Interviewer: The site on this target, 50S ribosomal protein L18e from the DPANN group, mixes hydrophobic side chains with charged ones and exposed backbone. How does a nanobody cover the greasy parts while satisfying the polar groups between them?

The target sequence is MKLRNFTDNSKKELILALKKQHVKDKKQLWLDLAKRLNKASRNMPAVNLKKIEQNTKENDIVIVAGKILSDGELSKKITLCSFNASESALDKIKEANCKYIGFDELMKLKKLNNVKIMA

The starting nanobody is QVQLVESGGGLVQAGGSLRLSCGASGTTGTFIWMGWYRQASGKQRELVASINMFGGTDYADSVKGRFTISRDNAKNTVYLQMNSLKPEDTAVYYCKANDNRDGRLNSYWGQGTQVTVSS

Designer: It starts with a mixed surface of its own, numbered here sequentially along the chain. In CDR1, I32 and W33 meet target L90. In CDR2, N52 hydrogen-bonds to target N84 and the F83 backbone, while D58 pairs with target K67. CDR3 supplies both charged and hydrophobic contacts. All structures and outcomes here are model predictions, untested by experiment. Each variant is compared with the reference, the best design so far.

Interviewer: What does F54L+G55K do in CDR2?

Designer: Computed binding goes down sharply. In the reference, F54 lies against target S10, L14 and F83, and the G55 backbone hydrogen-bonds to target T7. The variant has no reliable placement, so neither replacement can be singled out.

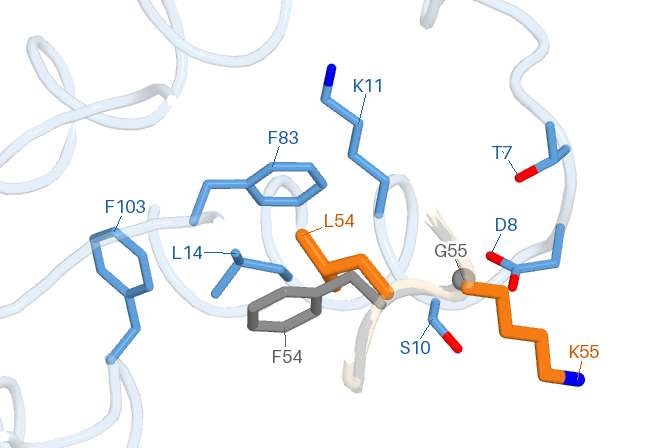
F54L+G55K overlaid on the reference pose near target T7, L14 and F83, with old side chains gray, new ones orange and target residues blue. Throughout, dashed lines are the polar contacts of just the one model drawn; only those that persist from model to model count as bonds in the text.

Interviewer: And N100S, in CDR3?

Designer: It is far superior by the score and becomes the reference. Asparagine hydrogen-bonds to both the backbone of target Y100 and target E105; serine keeps only the backbone bond. Perhaps the shorter side chain makes that bond with less strain.

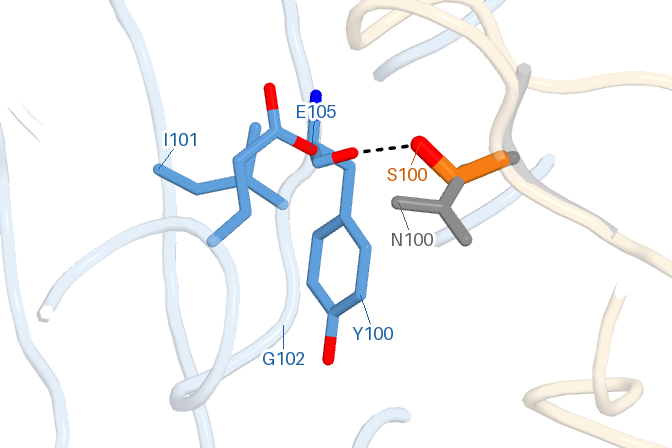
N100S beside target Y100 and E105.

Interviewer: How does F54Y+K96R+L105F fare?

Designer: It is computed to be strongly unfavorable. Y54 adds a hydrogen bond to the target F103 backbone, R96 keeps the salt bridges to target E87 and D91, and F105 touches leucine's former partners. However, the pose shifts. Added bulk may be responsible, though the contacts identify no culprit.

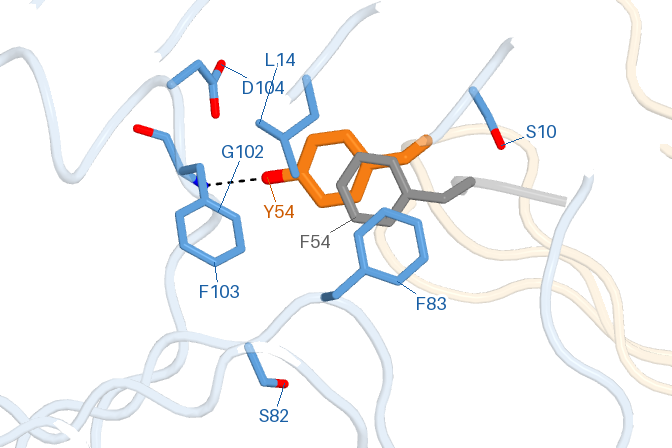
F54Y near target L14, F83 and F103.

Interviewer: What about S100R?

Designer: The nanobody is much less likely to bind, by the model. Arginine keeps the backbone bond, touches target Y100 and I101, and forms a salt bridge with target E105. But the binder moves, and CDR2 loses N52's bond to target F83 and F54's contact with target L14. The local gain seems to cost contacts elsewhere.

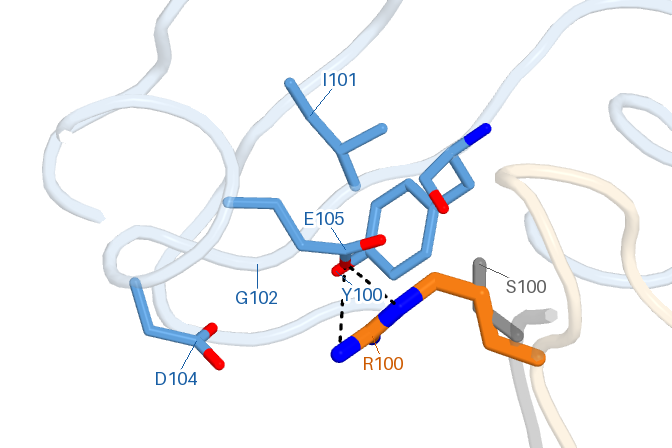
S100R with target Y100, I101 and E105.

Interviewer: Suppose CDR3 carries G103D+L105Q+S107G.

Designer: Computed binding falls steeply, and the model cannot settle on a pose. In the reference, G103 bonds backbone to backbone with target Y100, L105 nestles among target L90, I93, K94 and Y100, and S107 only grazes the target. Polar replacements could disturb either of the first two contacts.

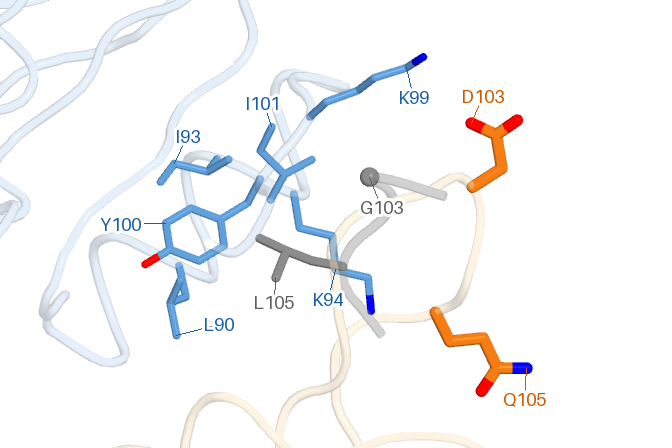
G103D and L105Q overlaid on the reference pose near target L90, I93 and Y100.

Interviewer: And G103S alone?

Designer: That is far inferior by the score. The backbone bond survives, and serine adds contact with target K99 and a hydrogen bond to target E105, so lost contacts don't explain it. The loop may need a backbone shape that glycine adopts most easily.

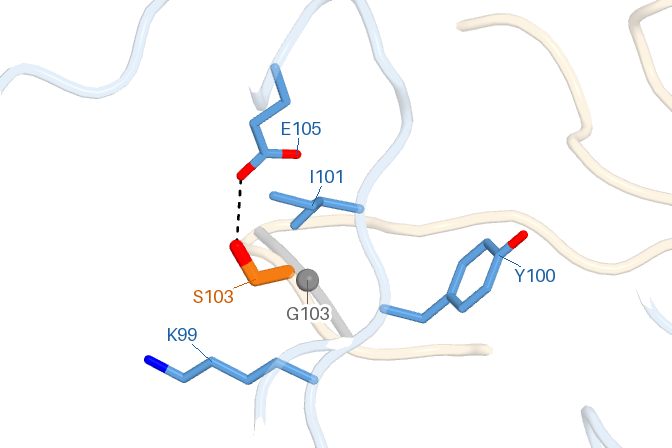
G103S beside target K99, Y100 and E105.

Interviewer: What happens with L105Y?

Designer: It is computed to be very unfavorable, with no dependable pose. Leucine's patch, around target L90, I93 and Y100, may be too confined for a rigid ring carrying a hydroxyl.

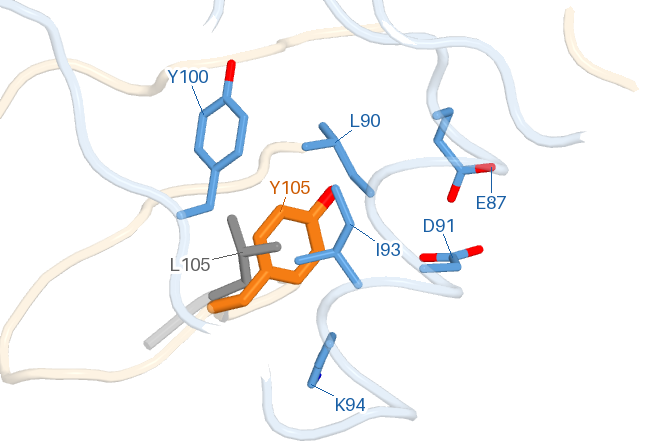
L105Y overlaid on the reference pose among target L90, I93, K94 and Y100.

Interviewer: And N98I, also in CDR3?

Designer: Computed binding is about level, so the reference stays. Both side chains touch target L90. Isoleucine is the more natural partner for a leucine, but the pose shifts and no net benefit appears.

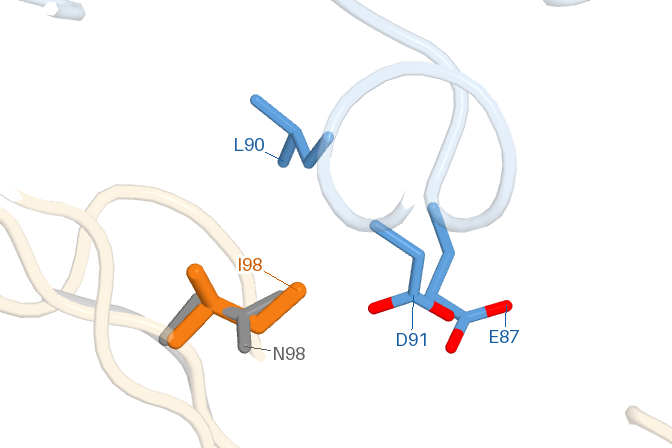
N98I near target E87, L90 and D91.

Interviewer: How about N98Q+G103V+L105R?

Designer: By the model, binding is far less likely, and no trustworthy pose emerges. Valine restricts the backbone where glycine bonds to target Y100, and arginine brings charge to leucine's largely hydrophobic patch. Either could matter, and glutamine's part is unknown.

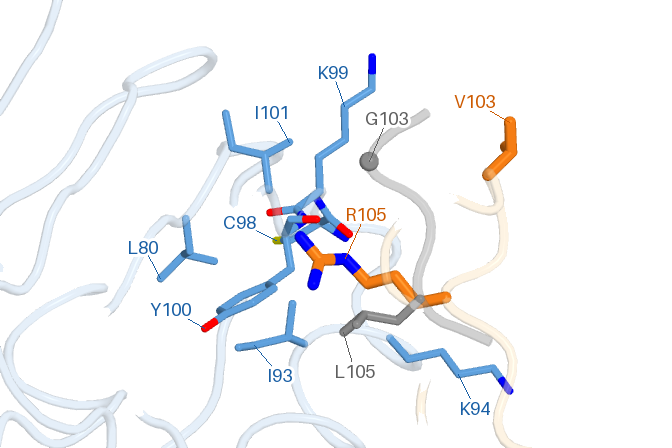
G103V and L105R overlaid on the reference pose near target I93, K94 and Y100.

Interviewer: What comes of F54Y+T57A+N98I?

Designer: Computed binding goes up, and all three replacements enter the reference. Y54 gives up target S10 but stays against L14, F83 and F103, and hydrogen-bonds to that last residue's backbone. I98 still touches target L90, while position 57 has no lasting contact before or after. The new bond is a plausible cause, but tyrosine also appears in the earlier, unfavorable triple and is not isolated here.

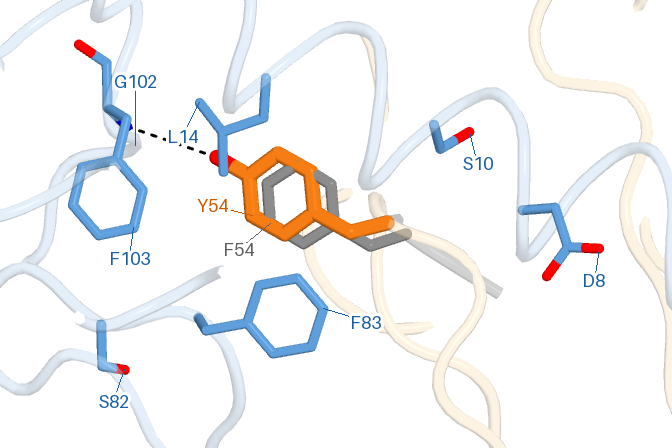
F54Y among target L14, F83 and F103.

Interviewer: And S100D+G103N?

Designer: The pair is inferior by the score, by a wide margin. Both backbone bonds to target Y100 disappear. D100 sits near the like charge of target E105, which probably repels it, and N103 merely brushes target K99. A new hydrogen bond from binder D58 to target N84 does not compensate.

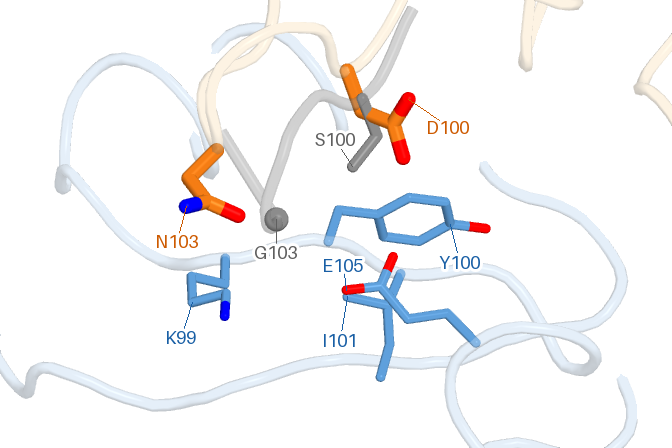
S100D+G103N near target K99, Y100 and E105.

Interviewer: Does R104I in CDR3 change anything?

Designer: The score is essentially unchanged, and arginine stays. Neither side chain holds a steady contact with the target, which may be why removing the charge matters so little.

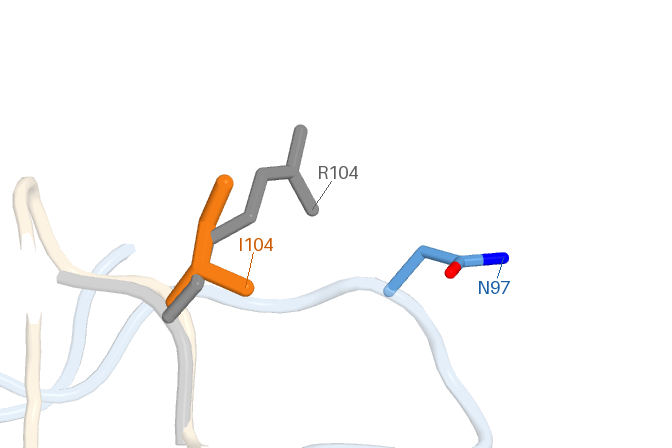
R104I near target N97.

Interviewer: What about Y54M+G55N+L105I?

Designer: It is computed to be unfavorable. Methionine keeps only target F83 among tyrosine's partners, and binder N52 loses its bond to the F83 backbone. N55 reaches target F6, and I105 retains leucine's contacts. The visible losses lie in CDR2, though the three effects cannot be separated.

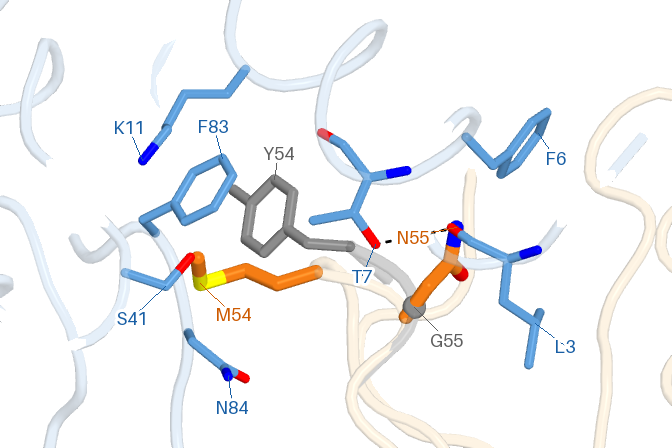
Y54M+G55N near target F6, T7 and F83, with the reference binder overlaid on the new pose.

Interviewer: And Y54I by itself?

Designer: Computed binding goes down. Isoleucine touches target F83 and T7, bonding to T7 through its backbone, but gives up target L14 and F103. Binder N52 loses its F83 bond, and binder K96 its salt bridge to target D91. Hydrophobicity alone seems insufficient without the ring's reach.

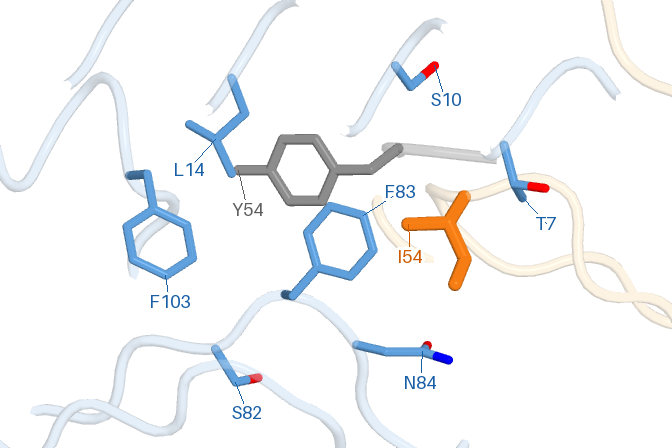
Y54I near target T7, L14, F83 and F103.

Interviewer: How does I32F+Y54D turn out?

Designer: It is less likely to bind, by the model, and it docks differently. F32 leaves target L90 and Y100 for target E13, L14, A17 and D104, while D54 pairs with target K24. Those contacts belong to another arrangement and say little about fit at the original site.

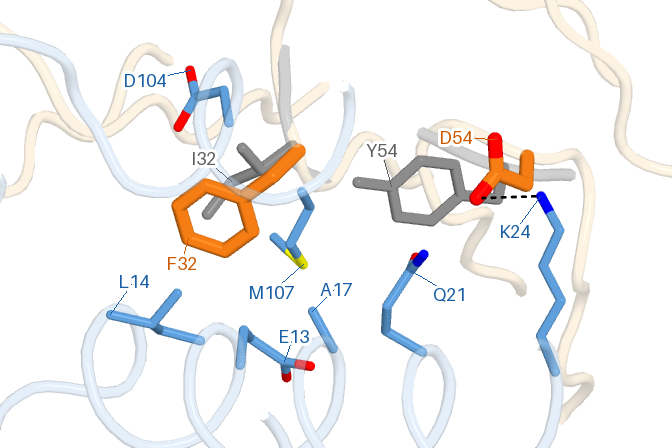
I32F+Y54D near target L14, A17 and K24, with the reference binder overlaid on the new pose.

Interviewer: And R104N?

Designer: Computed binding hardly moves, so it is not kept. Asparagine skims target K99, and the backbone of binder D102 gains a hydrogen bond to that lysine. These peripheral contacts apparently add little.

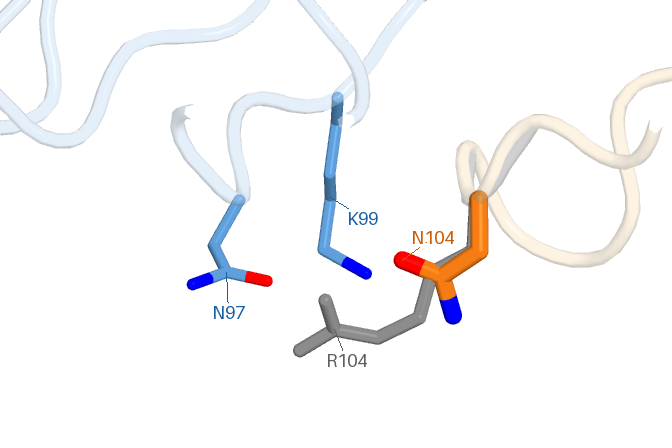
R104N beside target N97 and K99.

Interviewer: What does G29S+Y54A+S100T give?

Designer: An inferior design by the score. Of tyrosine's partners, alanine retains only target F83, and binder N52 again loses its bond there, although binder G55 gains one to target D8. T100 keeps its bond to target Y100 and adds contact with it; S29, in CDR1, stays clear of the target. Losing the ring is the likeliest explanation.

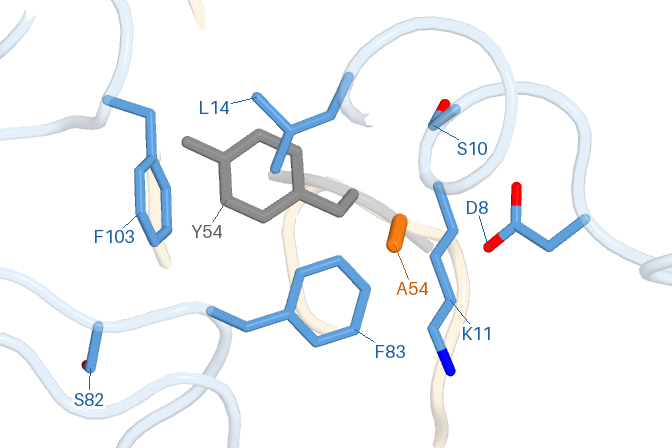
Y54A near target L14, F83 and F103.

Interviewer: And I32P+G56S?

Designer: The pair is computed to be favorable and becomes the reference. Proline keeps target Y100 but releases L90, and S56 in CDR2 gains contact with target F83. Framework Y37 now rests against target E87, while binder K96 loses its bridge to target D91. Proline may stiffen CDR1, or serine's contact may help; their shares are unknown.

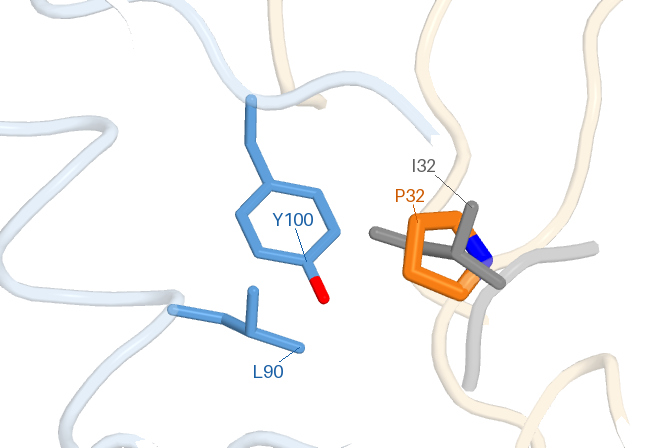
I32P beside target L90 and Y100.

Interviewer: What about R104Q?

Designer: It is roughly neutral by the score, and the reference stands. Arginine lightly touches target N97 and K99, glutamine only K99. Binder P32 picks up target L90, without evident benefit.

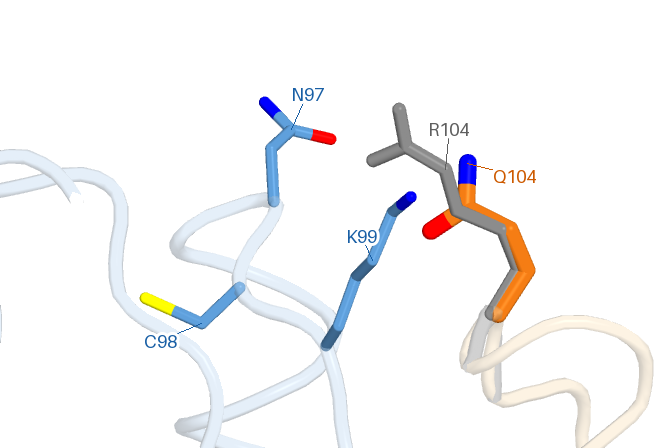
R104Q near target N97 and K99.

Interviewer: Which design is best overall?

Designer: The one carrying I32P+F54Y+G56S+T57A+N98I+N100S. It is far superior to the start by the score, with a confidently predicted interface.

Its sequence is QVQLVESGGGLVQAGGSLRLSCGASGTTGTFPWMGWYRQASGKQRELVASINMYGSADYADSVKGRFTISRDNAKNTVYLQMNSLKPEDTAVYYCKAIDSRDGRLNSYWGQGTQVTVSS

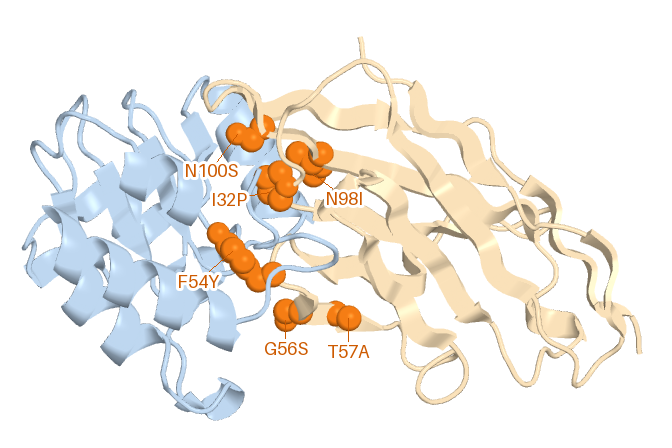
The final complex, with the target pale blue, the binder pale orange and side chains that differ from the start as orange spheres.

Interviewer: So what does this target want from a binder?

Designer: The predictions favor an aromatic ring at binder position 54, with tyrosine spanning target L14, F83 and F103 and bonding to the backbone. In CDR3, they favor a small, neutral serine at 100 and glycine at 103, both bonded to the target Y100 backbone, plus leucine at 105 against target L90 and I93.

Around these, the best design keeps W33 and I98 on target L90, Y37 and K96 on target E87, N52 on target F83 and N84, and D58 on target K67, though their individual importance is not established. P32 and S56 are favored as a pair, and binder position 104 tolerates varied chemistry.

The predictions argue against losing the ring at 54, placing either charge at 100, adding a side chain at 103, or putting aromatic or polar residues at 105. Several of those lessons rest on combined replacements. An extra hydrogen bond or salt bridge is not enough to raise predicted binding, especially when it displaces contacts elsewhere.